# Editing a nanobody against a HicB family antitoxin

The target was a HicB family antitoxin from a bacterial toxin-antitoxin system.

Target sequence: MKNYFEYKGYIGTVEFSAEDKIFFGKIQGINDLVTFEGSSVDELEKSFQESVLDYLDTCVSLNKAPEKVFKGSFNVRISKELHQKTALLAFKKGLNLNDIVKEALNYIVKHEEVLG

Starting nanobody (numbered sequentially, not by an antibody scheme): AVQLQASGGGFVQPGGSLRLSCAASGFTKSIKIMGWFRQAPGKEREFVSAIFWSIGITYYADSVKGRFTISRDNSKNTVYLQMNSLRAEDTATYYCAALTSNTFSEEALAKAEYWGQGTQVTVSS

In silico complex, binder last:
Amino acid sequence: MKNYFEYKGYIGTVEFSAEDKIFFGKIQGINDLVTFEGSSVDELEKSFQESVLDYLDTCVSLNKAPEKVFKGSFNVRISKELHQKTALLAFKKGLNLNDIVKEALNYIVKHEEVLG
Amino acid sequence: AVQLQASGGGFVQPGGSLRLSCAASGFTKSIKIMGWFRQAPGKEREFVSAIFWSIGITYYADSVKGRFTISRDNSKNTVYLQMNSLRAEDTATYYCAALTSNTFSEEALAKAEYWGQGTQVTVSS
């Protein structure tokens, strides 16, 4: 079950505005604020897709590269114990630490039940 | 075309309040975002605040956060800037701007096609 929209590599999440009596959303993971709205799922999805295209067009007109939501790198903070255990496992397997982390993340994505 | 008319400026003592208005006319259905900039003599124009027209999402420059409130009245095609706890450094000509894009960044709004003529705010004892 998805609780978000996806289009051209962008993610849109949805909220409800009681004041305006409308559903709305924002594109996640970029610094610019891009919104969309609608009173039905179909309207909301259409508005999301149009907002992504509008964002891309705006970037062109500003001579600015569109931000990518998923860059393939990020920072994590882990315990000293987990860091040591993971590094030793990498050494034992002839891998680097990054390889171990990639495998762990890939496993979790394919086995969501581990998260509950 | 869209035409913007800013008003509500004036003289006020430090700590005082003013409310600016920006009325839009013409092809107002194309407006997606409205906002305010200000420019003091000899300084670059700086972003103050913005609001999304349909859904009322707001954004503020750090220098005015907590003191200024932007709002809109869609039935009057008007955006307001309530300025409280005014300081001498808020003295500037305040300009409203309108975007036809749903994408907000300070850079996008600064290059908006539609601008009002400005209204003077002077904060002095």

All structures and outcomes described here were predicted by computer, and none was measured in an experiment.

## Step 1: T103Q/E107K

In the binder's CDR3, Thr103 lay against target Asp32, Val34, Tyr55 and Thr58 and hydrogen-bonded to Asp54, while Glu107 touched target Leu62. With both edited, the modelled interaction got weaker, so the starting design remained the template, the best design so far.

The variant could not be placed reliably on the target, and neither edit could be blamed alone.

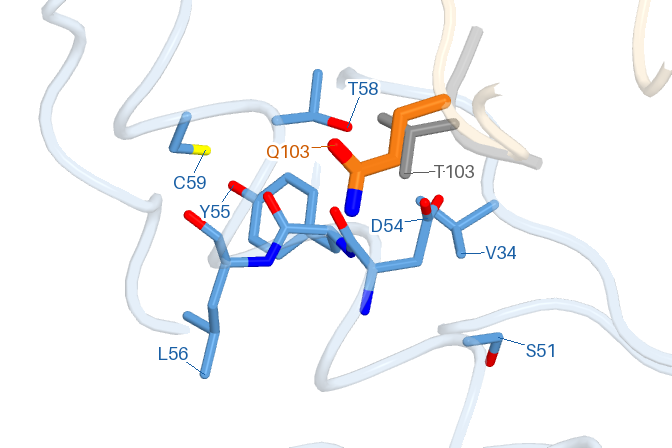
T103Q overlaid on the earlier pose, with the old side chain gray, the new one orange and target residues, including Val34, Asp54, Tyr55 and Thr58, blue. Only one of the repeated predictions is pictured each time, with dashes for its possible hydrogen bonds; only those that persist from model to model count as bonds in the text.

## Step 2: S105G

Ser105 in CDR3 only grazed target Asp32. The glycine variant was predicted to bind more weakly and was dropped.

No dependable binding position emerged. So faint a contact hardly explained the loss, though glycine may have made the loop too flexible.

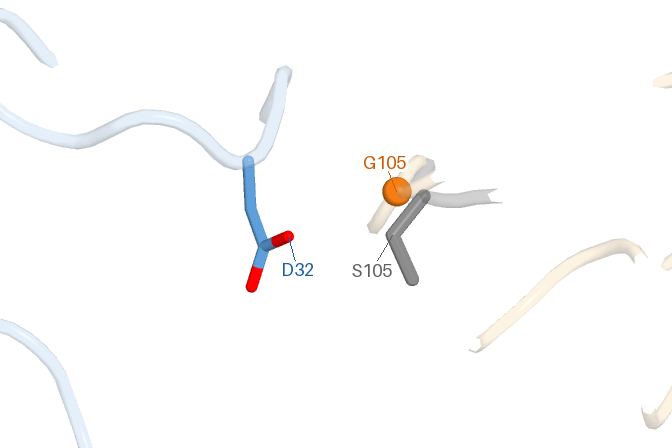
S105G beside target Asp32.

## Step 3: F104L

Phe104 in CDR3 rested on target Leu33, and their backbones shared a hydrogen bond. Leucine was expected to help, and F104L entered the template.

Both interactions persisted, so the contacts did not explain the gain. A smaller aliphatic side chain may simply have fitted better against this target loop.

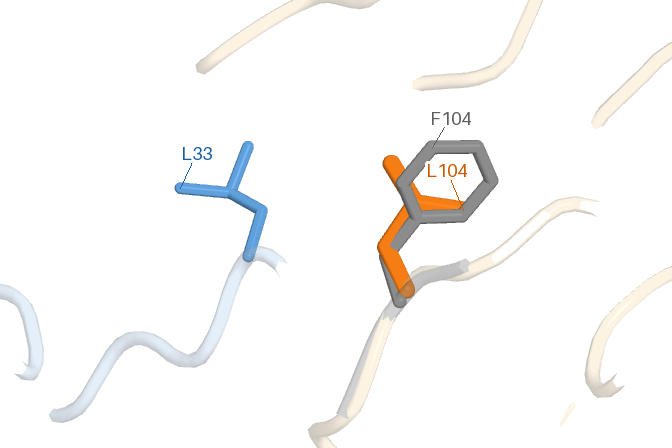
F104L next to target Leu33.

## Step 4: K111V

Lys111 in CDR3 leaned on target Leu62. Valine left predicted binding about the same and was not adopted.

The shorter side chain scarcely reached Leu62, suggesting that this contact contributed little.

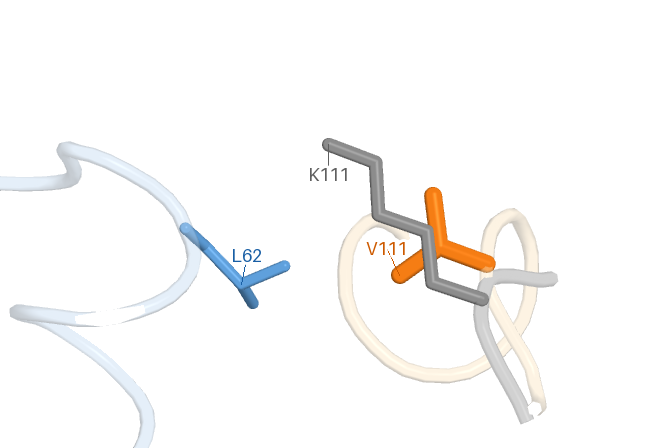
K111V with target Leu62.

## Step 5: F52T

The ring of Phe52 in CDR2 sat against target Leu33 and Thr35. Threonine weakened the modelled interaction, and the template kept phenylalanine.

The variant's placement was too uncertain for its contacts to be read. One possibility was that a polar hydroxyl suited this spot less well than a purely hydrophobic side chain.

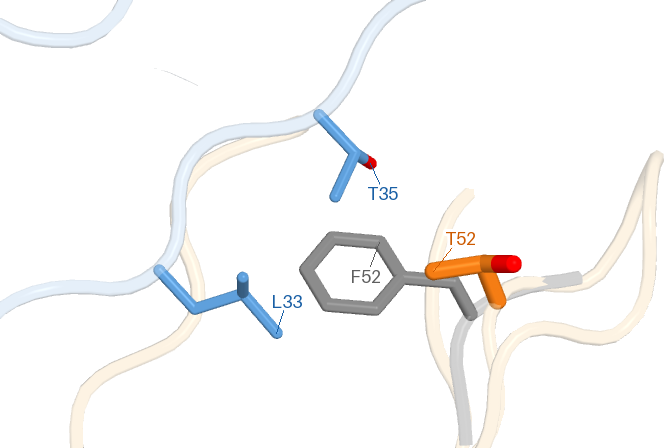
F52T near target Leu33 and Thr35.

## Step 6: S54Y

Ser54 in CDR2 touched target Glu37 and hydrogen-bonded to it. Tyrosine was expected to make little difference, so the template stood.

Tyr54 still lay against Glu37 but formed no hydrogen bond. Either that bond mattered little or the ring made up for it.

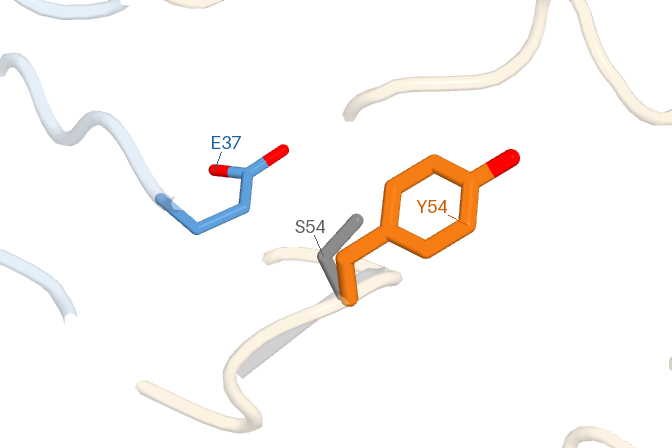
S54Y beside target Glu37.

## Step 7: I57T

Ile57 in CDR2 made a hydrophobic contact with Phe24 on a target strand. The change to threonine was expected to hurt and was not carried forward.

Thr57 lost Phe24 and only brushed target Leu33 and Thr35. The salt bridge from the binder's framework Arg72 to target Asp20 also disappeared. The smaller, more polar residue probably anchored this side of the interface less well.

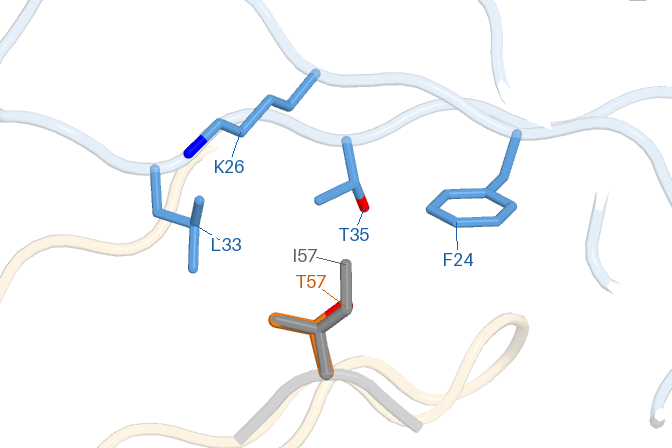
I57T among target Phe24, Lys26, Leu33 and Thr35.

## Step 8: N102R

Asn102 in CDR3 hydrogen-bonded to the backbone of target Thr35, while its own backbone bonded to target Asp54. With arginine, the design was predicted to bind more tightly and became the template.

Arg102 kept the bond to Asp54, formed salt bridges with target Glu37 and Glu50, hydrogen-bonded to Ser47 and lay along Ser51 and Asp54. Its length and positive charge likely suited this acidic patch between strand and helix, outweighing the loss of binder Ser54's hydrogen bond to Glu37.

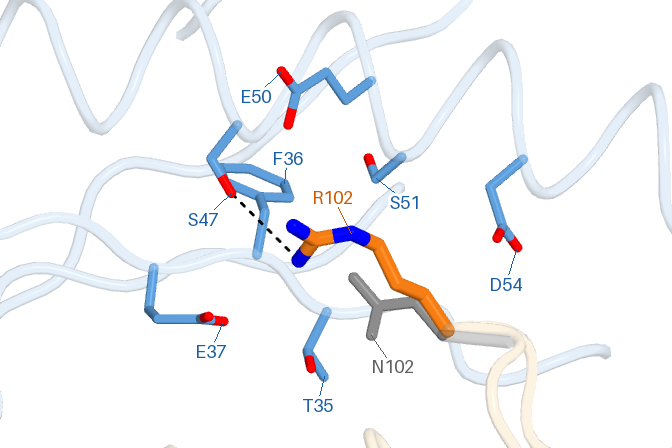
N102R with target residues including Glu37, Ser47, Glu50 and Asp54.

## Step 9: I55L

Ile55 in CDR2 contacted target Asp20 and Phe24. Its isomer leucine gave a weaker modelled interaction and was set aside.

Leu55 kept Phe24 but touched target Glu37 instead of Asp20. Binder Ser54 regained its bond to Glu37, and binder Glu107 no longer sat near the like-charged target Asp32. However, two salt bridges vanished: binder Arg72 to Asp20 and binder Arg102 to Glu37. The altered branching may have shifted the loop at their expense.

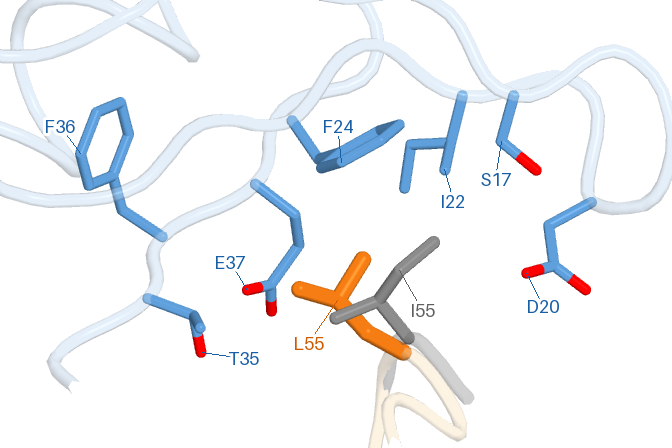
I55L with target residues including Asp20, Phe24 and Glu37.

## Step 10: S54A/T103F

Ser54 in CDR2 now simply rested on target Glu37, while Thr103 in CDR3 touched target Asp32, Val34 and Thr58. Together the edits strengthened the modelled interaction, and both joined the template.

Ala54 stayed against Glu37, and Phe103 added target Tyr55 and Lys64 to the threonine's contacts. Binder Arg102 gained packing with target Phe36 and lost it with Asp54, while binder Ile55 and Ser105 parted from target Asp20 and Asp32, respectively. The ring plausibly filled space between the target's loop and helix, but neither edit was tested alone.

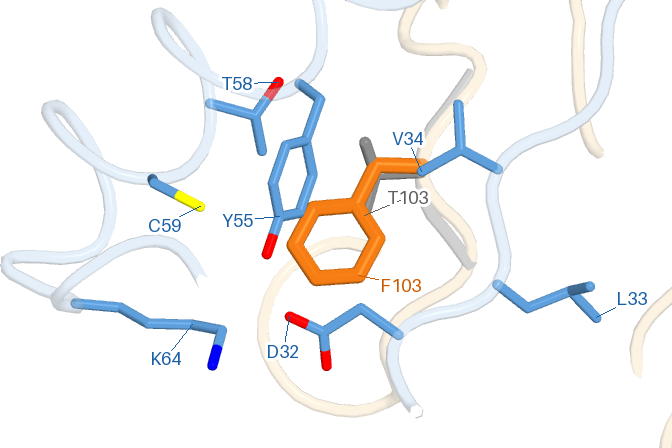
T103F with target residues including Asp32, Val34, Tyr55, Thr58 and Lys64.

## Step 11: S101Y

Ser101 in CDR3 formed a hydrogen bond with Thr58 on the target helix. The tyrosine variant was predicted to bind far more weakly and was discarded.

Tyr101 pressed against Thr58 without that bond. Binder Arg102 lost target Phe36 and binder Glu107 lost target Leu62, although binder Lys111 gained a hydrogen bond to the Leu62 backbone. The bulky ring probably disturbed the seating of CDR3.

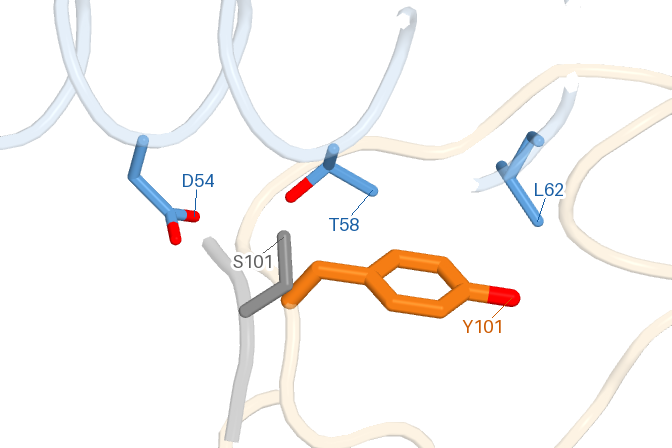
S101Y near target Asp54, Thr58 and Leu62.

## Step 12: F52V

Phe52 in CDR2 still lay against target Leu33 and Thr35. With valine the modelled interaction got stronger, and the template took up F52V.

Val52 made only a glancing contact with Thr35, so the contacts did not account for the gain. Since similarly sized threonine had fared poorly, a compact nonpolar residue may have been preferable, though the two were tried on different templates.

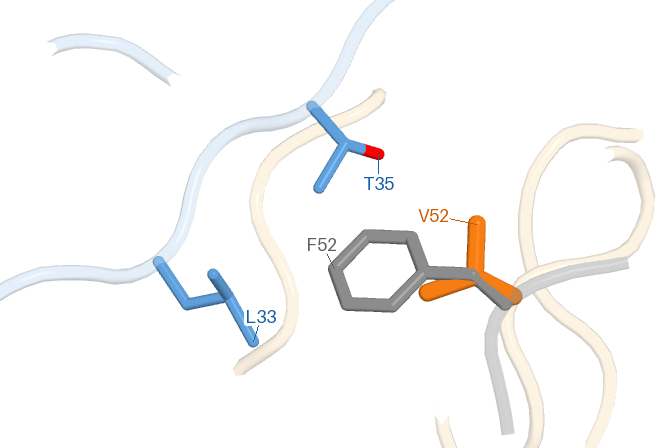
F52V near target Leu33 and Thr35.

## Step 13: T100L

Thr100 in CDR3 just skimmed target Asp54. Predicted binding was essentially unchanged with leucine, and the template kept threonine.

Leu100 had no consistent partner on the target, which suggested a peripheral position.

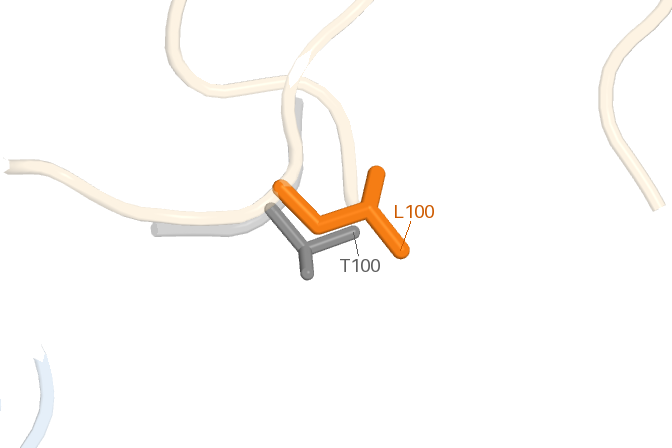
T100L, with no target residue near enough to draw.

## Step 14: R102I/E107V

In CDR3, Arg102 formed salt bridges with target Glu37, Glu50 and Asp54, hydrogen-bonded to Ser47 and touched Phe36 and Ser51. Binder Glu107 rested on target Leu62. The double edit was expected to hurt severely and was rejected.

No trustworthy arrangement of the complex was found. Removing the positive charge from the acidic patch was a likely cause, although the share due to E107V could not be separated.

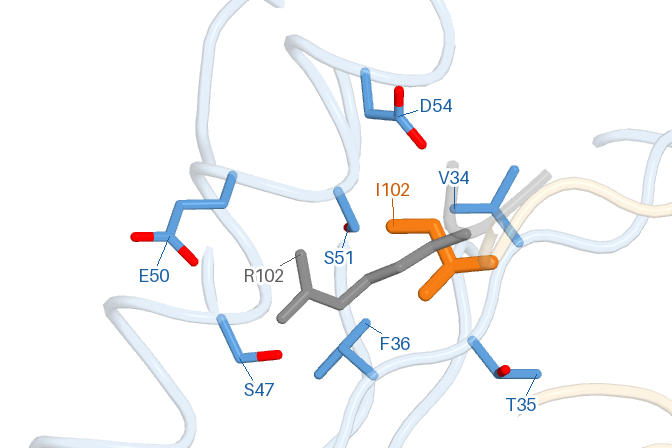
R102I with target residues including Phe36, Ser47, Glu50 and Asp54.

## Step 15: K111A

Lys111 in CDR3 still touched target Leu62. Alanine was expected neither to help nor to hurt, and the template was left as it was.

Like valine, alanine retained only a trace of the contact, again implying that little depended on it.

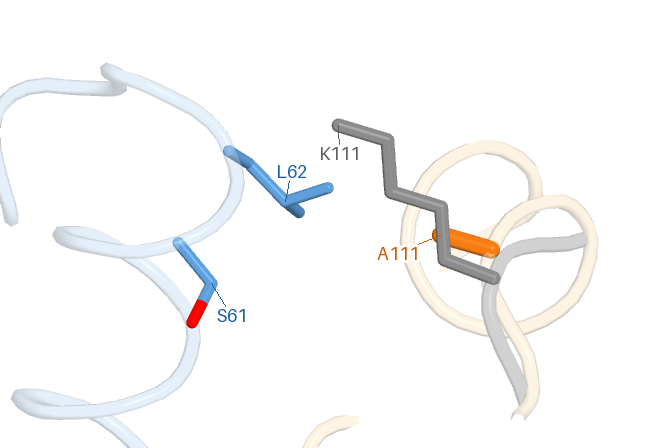
K111A beside target Ser61 and Leu62.

## The final design

The best design came from step 12 and carried F52V/S54A/N102R/T103F/F104L. It was predicted to bind far more tightly than the start, with moderate confidence in the modelled interface.

Final sequence: AVQLQASGGGFVQPGGSLRLSCAASGFTKSIKIMGWFRQAPGKEREFVSAIVWAIGITYYADSVKGRFTISRDNSKNTVYLQMNSLRAEDTATYYCAALTSRFLSEEALAKAEYWGQGTQVTVSS

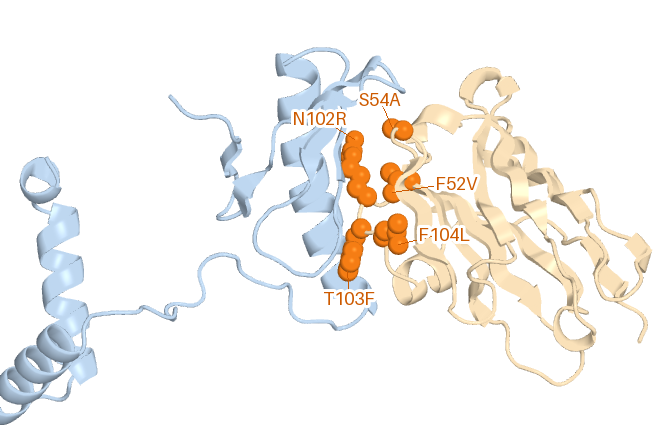
The final complex, with the target pale blue, the binder pale orange and side chains that differ from the start as orange spheres.

## What this target wants from a binder

The predictions favored an interface built on binder positions 101 to 104: a small hydrogen-bonding serine at 101 facing target Thr58, arginine at 102 among target Glu37, Glu50 and Asp54, and leucine at 104 paired with target Leu33. Phenylalanine at 103, against target Val34 and Tyr55, was favored in combination with S54A.

In CDR2, they favored nonpolar valine at 52 and isoleucines at 55 and 57, near target Phe24, with framework Arg72 still bridging to target Asp20. Binder positions 54, 100 and 111 tolerated the substitutions tried.

They disfavored a bulky ring at 101, threonine at 52 or 57, leucine at 55 and glycine at 105. T103Q/E107K and especially R102I/E107V were also expected to hurt, though the role of binder Glu107 itself remained unresolved.